Exploring a minibinder for a NIPSNAP domain protein

The target is a NIPSNAP domain-containing protein from Mycobacteriales.

Target sequence: MADQRIHIVDRVTTEPGRGRAFADAYLSDYVPQAVRTGMTLDRVLVSPPVWLEDDGNTVTAIWTVSGHEQWWQTAIARRFDAGFADFWDRVEPMVAQRSRSMAATAESVEDLCRV

Starting binder sequence: GRVLSEEELVELLRRIKDGDEEAVEELYDYLVAVYPKEAAGAAIFIGGLILDEPDEEKALEIGKKLKEIWDESQ

Predicted starting complex, target first:
Amino acid sequence: MADQRIHIVDRVTTEPGRGRAFADAYLSDYVPQAVRTGMTLDRVLVSPPVWLEDDGNTVTAIWTVSGHEQWWQTAIARRFDAGFADFWDRVEPMVAQRSRSMAATAESVEDLCRV
Amino acid sequence: GRVLSEEELVELLRRIKDGDEEAVEELYDYLVAVYPKEAAGAAIFIGGLILDEPDEEKALEIGKKLKEIWDESQ
Repeated sequence: MADQRIHIVDRVTTEPGRGRAFADAYLSDYVPQAVRTGMTLDRVLVSPPVWLEDDGNTVTAIWTVSGHEQWWQTAIARRFDAGFADFWDRVEPMVAQRSRSMAATAESVEDLCRV
Repeated sequence: GRVLSEEELVELLRRIKDGDEEAVEELYDYLVAVYPKEAAGAAIFIGGLILDEPDEEKALEIGKKLKEIWDESQ
């Protein structure tokens, strides 16, 4: 039985002094709607592990979905639900840079690429 | 199925960026039907990244990876 887990990784660098505010907003506003699409929240990490005032924090959220079908269905749900875009618009003043990527364990990559 | 030309794929991706839900279904059906089984999963992952990418230039760069996956799978 091959590992079907796919990780979705949000990486957000905040504006100076905005790390806590962003992390709070992400946990209160983004996470519940993302969970409803079927994504599982693995963890939300803050780097460095101290709230900075004169610099931005990097907030990393790691999500898991299982298999190609769940990946695609959650991507559709996020694309066409205005709540996700509205969140990012609302937090834009706190965000210096953000990206989303996907990952898997190295051992599972070939199996995950097969359908 | 027939492999879409680069131009056809770019246009499909632009329709998706513009919110065309039918284009999303067309993309999925294309990826599942046309890519060989050993590469279709990778193509599906790349397609989903396009759905999450609001920037047109970045979405087009991501779309070029679909062509690379196809070429490597032949």

Every structure and outcome described here is a model's prediction, and none comes from an experiment.

The binder's Val24, in its second helix, rests against Trp72, Ile76 and Phe80 of the target. What happens to affinity when Val24 to Phe is introduced? Predicted affinity falls. The mutant cannot be placed on the target with confidence, so its contacts are unknown, but an aromatic ring may be too bulky among three large hydrophobic neighbors.

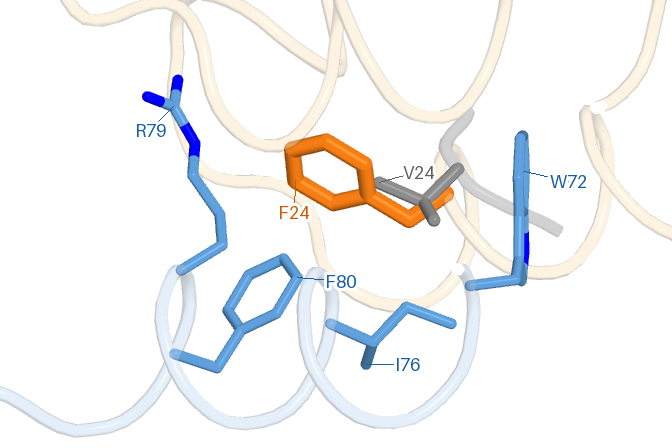
Val24 to Phe, with the old side chain in gray, the new one in orange, and the target's Trp72, Ile76, Arg79 and Phe80 in blue. Throughout, dashed lines are the polar contacts of just the one model drawn; some don't hold up in repeat predictions, and the text doesn't count them.

Would Val24 to Leu, facing those same three target residues, cost the binder some grip? Yes, its grip is expected to loosen. Again no reliable binding arrangement emerges. Leucine is hydrophobic like valine but reaches farther, which suggests a problem of size or shape.

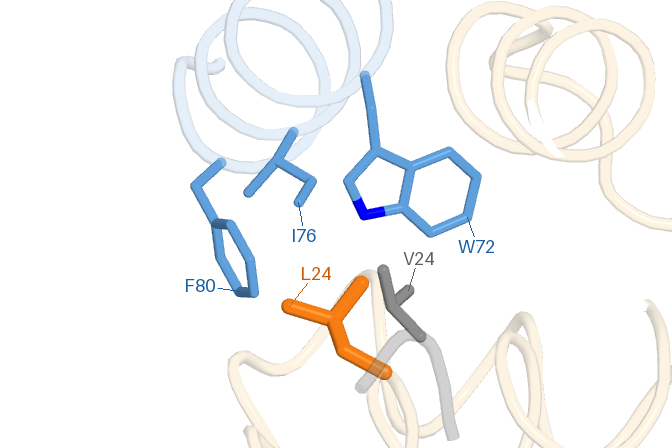
Val24 to Leu beside the target's Trp72, Ile76 and Phe80.

One turn along the helix, the binder's Tyr28 lies against the target's Trp72. Can the Tyr28 to Ile mutant out-bind the starting design? No, it is predicted to fall short. Its position on the target is uncertain, though a branched aliphatic side chain plausibly cannot replace the broad face that tyrosine offers to tryptophan.

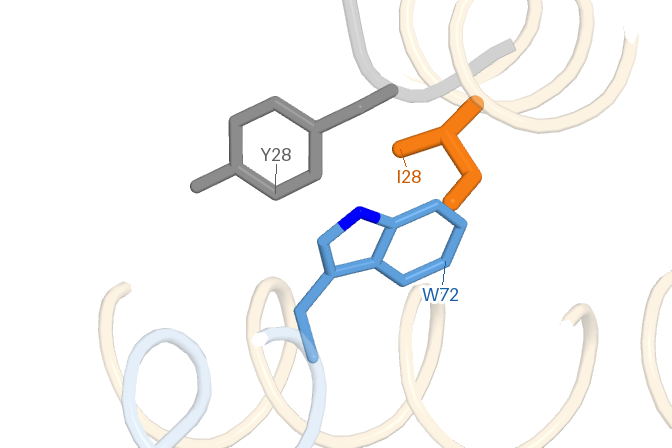
Tyr28 to Ile, overlaid on the earlier design's pose, with the target's Trp72.

Ala39, in the loop before the binder's third helix, only grazes the target's Cys113. Would Ala39 to Val be expected to raise or lower binding? Raise it, most likely. Valine makes equally little contact, but the neighboring Ala40 gains a backbone-to-backbone hydrogen bond with the target's Cys113. The branched side chain may favor a loop shape that lines up the two backbones. Val39 is carried forward.

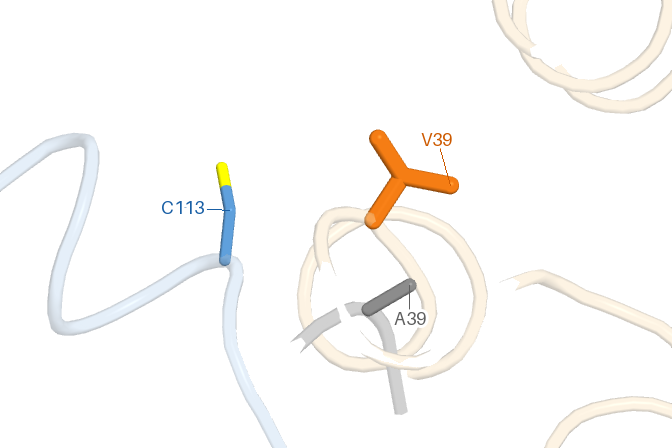
Ala39 to Val near the target's Cys113.

In the binder's third helix, Asp52 touches the target's Ala75 and Arg78 and forms salt bridges with Arg78 and Arg100. Does Asp52 to Glu make a better binder? No, the prediction is a far worse one.

Glutamate keeps both bridges, and the backbones of binder residues Ile44 and Leu51 gain hydrogen bonds to the target's Trp71 and Arg79, respectively. However, the binder's Glu53 loses a salt bridge to the target's Arg98, while Ile16 and Pro54 part from the target's Arg79 and Ala85. Accommodating the longer acid in this design seems to disturb its surroundings.

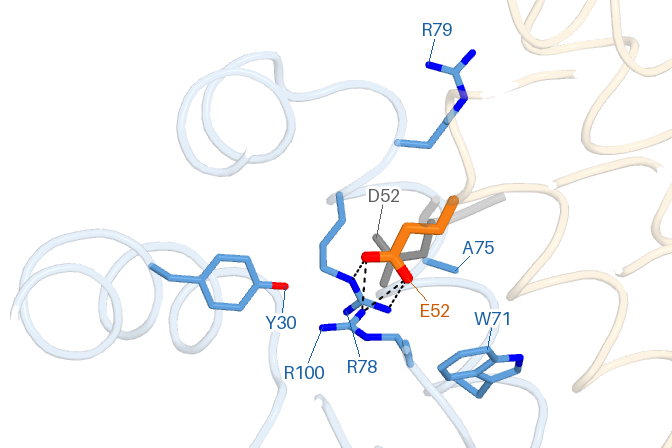
Asp52 to Glu among target residues including Ala75, Arg78, Arg79 and Arg100.

The binder's loop residue Glu38 brushes the target's Cys113 and Arg114. Does Glu38 to Phe improve recognition of the target? No, predicted recognition worsens sharply, and the model finds no convincing way to seat the mutant. Such faint original contacts do not explain the drop, although losing a negative charge near an arginine could contribute.

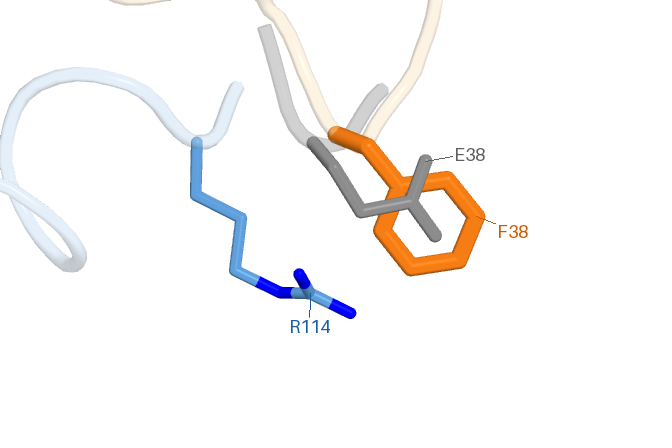
Glu38 to Phe, overlaid on the earlier design's pose, with the target's Arg114.

Ala42, early in the binder's third helix, makes only glancing contact with the target's Cys113. How does affinity respond to Ala42 to Leu? Computed affinity falls. Leucine presses against that cysteine and forms a backbone hydrogen bond with it, so the contacts alone do not account for the result. The extra bulk may be awkward where the two backbones approach.

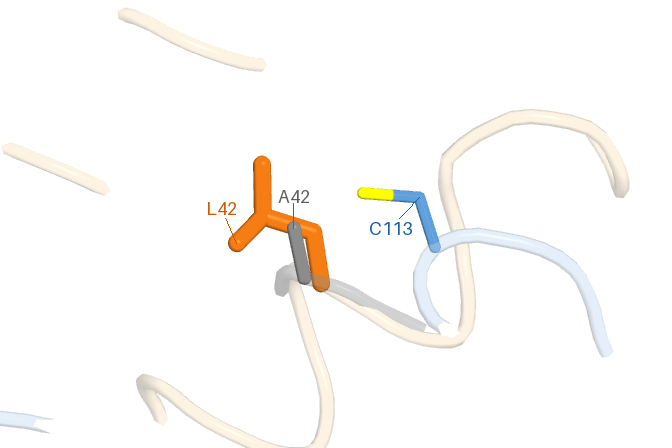
Ala42 to Leu beside the target's Cys113.

Leu51, in the binder's third helix, nestles among the target's Trp72, Ala75, Ile76 and Arg79. Would the Leu51 to Ile mutant lose grip? Yes, its modelled grip loosens. Of those four partners, isoleucine keeps only Trp72 and Arg79. The binder also loses the Ile16 and Pro54 contacts and the Glu53 salt bridge. Moving the branch closer to the backbone probably spoils the fit, even at the same side chain volume.

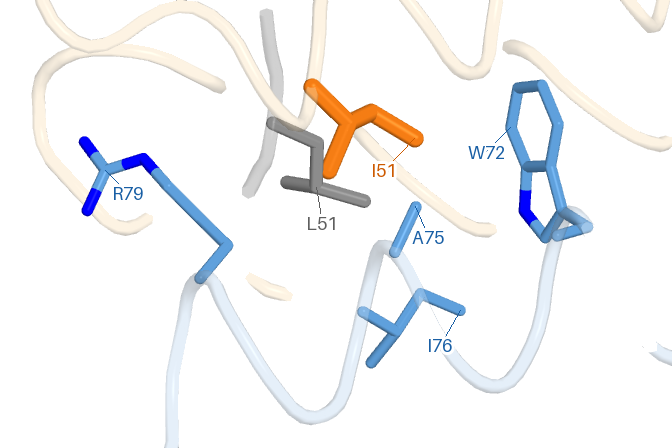
Leu51 to Ile with the target's Trp72, Ala75, Ile76 and Arg79.

Nearby in the same helix, Leu49 contacts the target's Trp71, Arg100 and Met102. Can Leu49 to Pro out-bind the best design so far? Yes, the model predicts that it can.

Proline retains only the Met102 contact, but the interface shifts around it. The binder's Asp52 now leans on the target's Arg100, and its Pro54 on the target's Arg79. The backbone hydrogen bond to the target's Cys113 passes from Ala40 to Ala42, while the binder's Ile16 and Leu31 lose touch with the target's Arg79 and Trp72. Proline tends to bend or break helices, and here a bend may seat the surrounding residues better. Pro49 is kept alongside Val39.

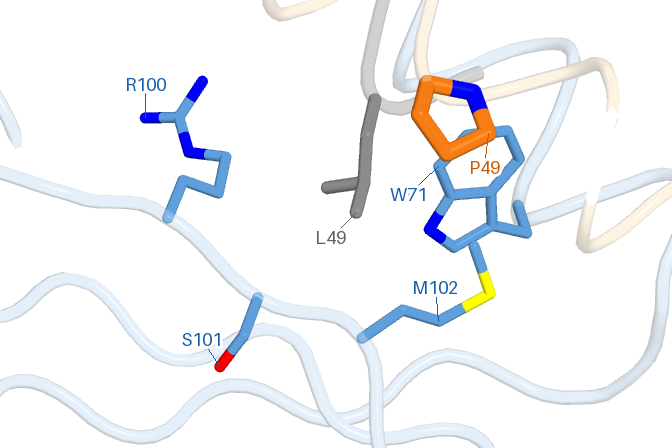
Leu49 to Pro with the target's Trp71, Arg100, Ser101 and Met102.

The binder's Asp52 now bridges to the target's Arg78 and Arg100 and also rests on the latter. In this setting, should Asp52 to Glu raise or lower binding? Raise it, according to the prediction. Glutamate keeps the Arg78 bridge and still lies against Arg100, though without a bridge to it. The same substitution fares far worse with Leu49 in the binder, so Pro49 presumably changes the geometry to suit a longer side chain. Glu52 joins the best design so far.

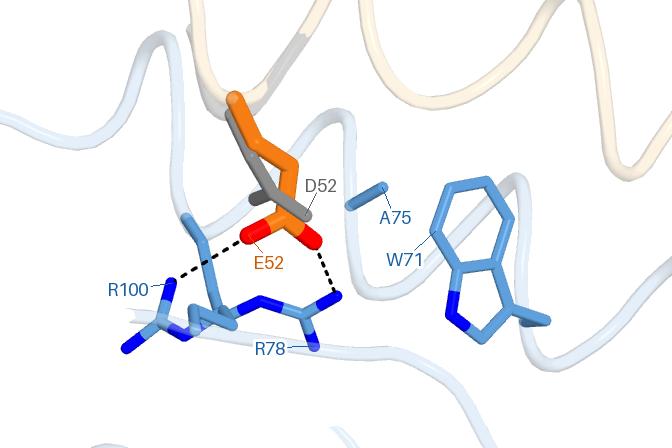
Asp52 to Glu with the target's Trp71, Ala75, Arg78 and Arg100.

In this updated binder, Glu38 still only skims the target's Cys113 and Arg114. Does Glu38 to Phe make a better binder now? No, a far worse one is predicted, again without a dependable bound structure. Two similar results suggest that this loop position needs its charge or tolerates a large hydrophobic ring poorly.

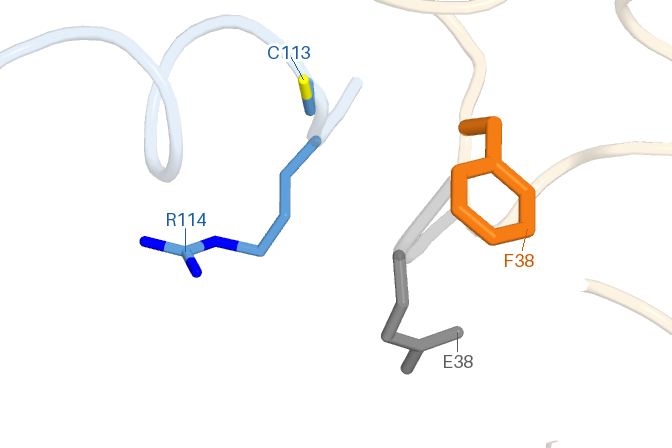
Glu38 to Phe, overlaid on the earlier design's pose, with the target's Cys113 and Arg114.

Asp18, in the binder's first helix, lies just within reach of the target's Arg79. Does Asp18 to Pro improve recognition? No, computed recognition worsens. Proline makes no consistent contact with the target, and the binder's Leu51 loses its contact with that arginine. Either the missing negative charge or a distorted helix could be responsible.

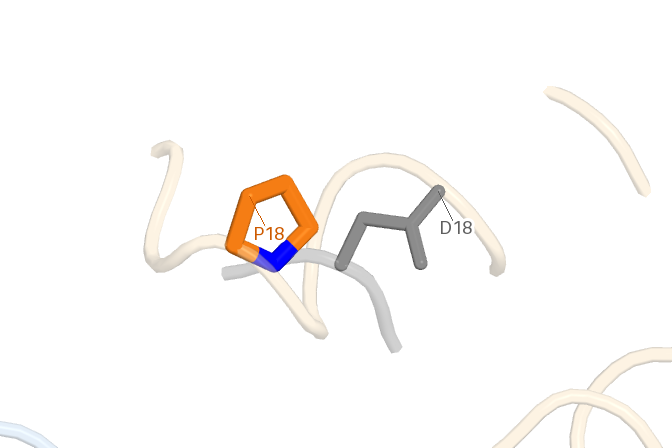
Asp18 to Pro, with no target residue close enough to be drawn.

Phe45 extends from the binder's third helix to the target's Ile6, His68, Met102 and Leu112. What does Phe45 to Ile do to affinity? Predicted affinity drops. Isoleucine still reaches the target's Met102 and Leu112 but gives up Ile6 and His68. This largely hydrophobic patch appears to need the span of the ring.

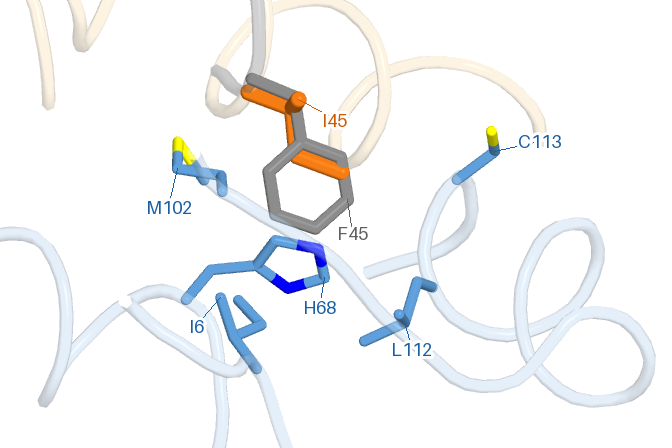
Phe45 to Ile among the target's Ile6, His68, Met102, Leu112 and Cys113.

Gly41, near the start of the binder's third helix, hydrogen bonds backbone to backbone with the target's Cys113. Would Gly41 to His loosen the binder's grip? Yes, the predicted grip is much looser. Histidine touches the cysteine, but the hydrogen bond disappears. So do the backbone bonds from the binder's Lys37 and Ala42 to the target's Val115 and Cys113, along with the contact between binder Ala40 and target Val115. Glycine probably permits a close approach that a bulky side chain blocks.

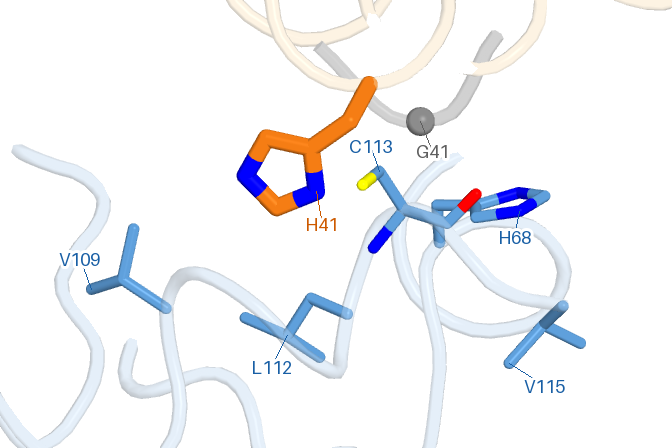
Gly41 to His with target residues including His68, Leu112, Cys113 and Val115.

The binder's Glu52 pairs with the target's Arg78 and lies along Arg100. Can Glu52 to Ala out-bind the best design so far? No, it falls short in the model. Alanine has no stable contact with the target. The binder's Ile44 and Phe45 pick up contacts with the target's Trp71, but these apparently cannot make up for an acid that reaches the arginines.

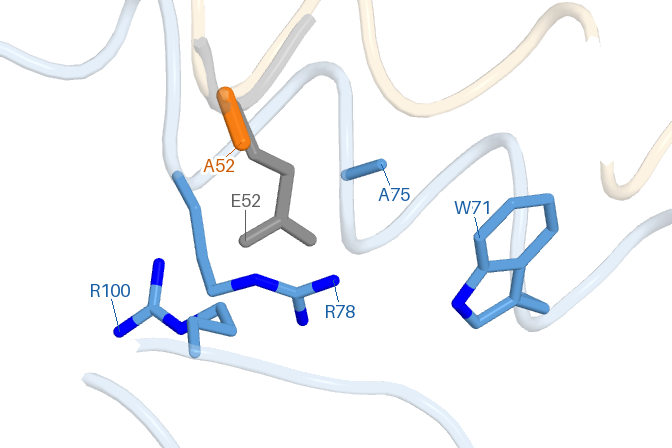
Glu52 to Ala with the target's Trp71, Ala75, Arg78 and Arg100.

Back in the binder's loop, Lys37 shares a backbone hydrogen bond with the target's Val115. Would Lys37 to His be expected to raise or lower binding? Neither; it likely leaves binding about the same. Histidine keeps that bond, adds another to the valine's backbone and rests against it. The shared backbone bond may be what matters, and the design retains Lys37.

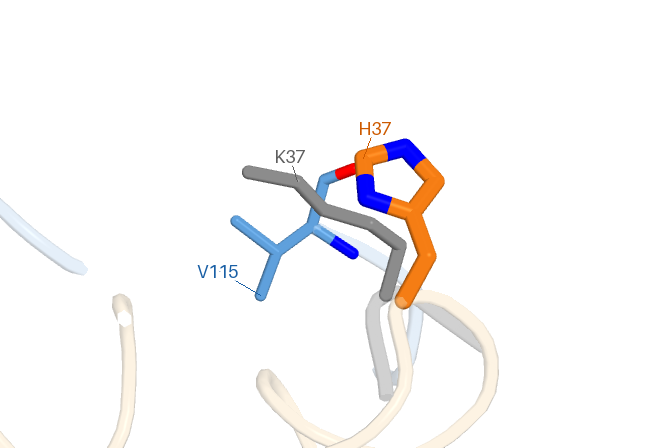
Lys37 to His beside the target's Val115.

The binder's Val24 still sits against the target's Trp72, Ile76 and Phe80. Does Val24 to Tyr make a better binder? No, it is predicted to be far worse. Tyrosine contacts the target's Ile76, Arg79 and Phe80, hydrogen bonds to Arg79 and makes a backbone hydrogen bond to Trp72. The binder's Ile44 and Phe45 gain contact with the target's Trp71, but Pro49 and Leu51 lose the target's Met102 and Arg79. The large ring seems to find room at the expense of the third helix's fit.

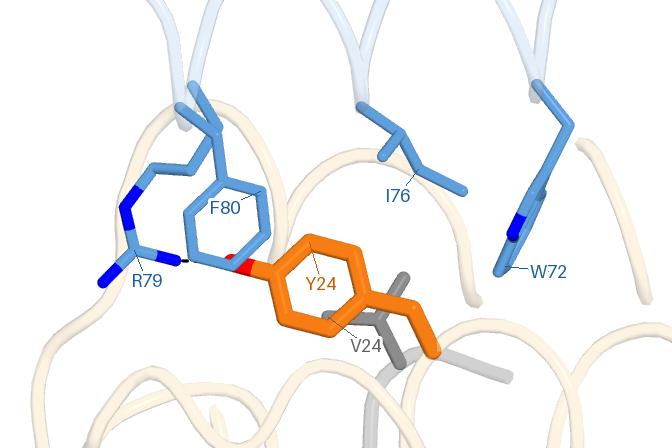
Val24 to Tyr with the target's Trp72, Ile76, Arg79 and Phe80.

The binder's Ala42 now both touches the target's Cys113 and bonds to its backbone. Does Ala42 to Lys improve recognition? No, modelled recognition worsens. Both interactions survive, so the contacts offer no explanation. As with leucine here, a larger side chain may simply be harder to accommodate.

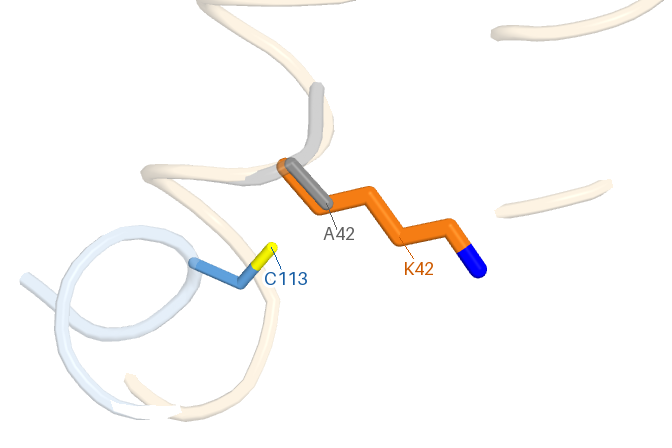
Ala42 to Lys beside the target's Cys113.

What happens to affinity with Val24 to Ala, at the binder position facing the target's Trp72, Ile76 and Phe80? Predicted affinity rises. Alanine packs against only Ile76 of the three, but its backbone hydrogen bonds to Trp72. The binder's Glu21 and Glu25 both gain contact with the target's Ile76, and Glu25 also hydrogen bonds to the target's Gln73. A smaller side chain likely lets the second helix settle closer, consistent with the poorer results for Leu, Phe and Tyr. Ala24 is kept.

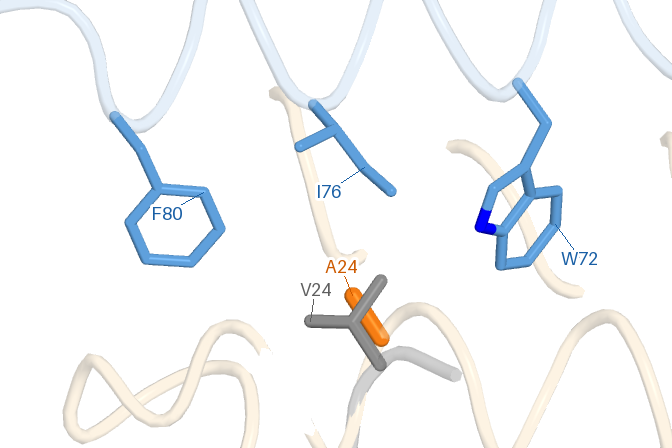
Val24 to Ala with the target's Trp72, Ile76 and Phe80.

The best design overall combines Val24 to Ala, Ala39 to Val, Leu49 to Pro and Asp52 to Glu. It is predicted to bind far better than the starting design, and its interface is modelled with confidence.

Final binder sequence: GRVLSEEELVELLRRIKDGDEEAAEELYDYLVAVYPKEVAGAAIFIGGPILEEPDEEKALEIGKKLKEIWDESQ

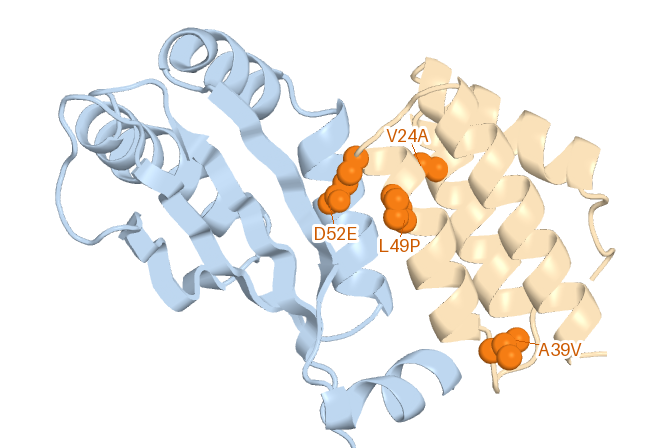
The whole final complex, with the target in pale blue, the binder in pale orange and the side chains that differ from the start as orange spheres.

What does this target want from a binder? The predictions favor well-fitted hydrophobic side chains against the target helix that runs through His68, Trp72 and Ile76. On the binder, that means aromatic Tyr28 and Phe45, the latter also reaching the target's Ile6, Met102 and Leu112, together with Leu51. Isoleucine does worse at all three. An acid is favored at binder position 52 to pair with the target's Arg78, with glutamate beating aspartate only once Pro49 is present.

The predictions also favor small residues where the binder's backbone meets the target: Ala24 by the target's Trp72, and Gly41 and Ala42 by its Cys113, with Val39 in the adjoining binder loop. They argue against bulk at binder positions 24, 41 and 42, phenylalanine in place of Glu38, and proline in place of Asp18.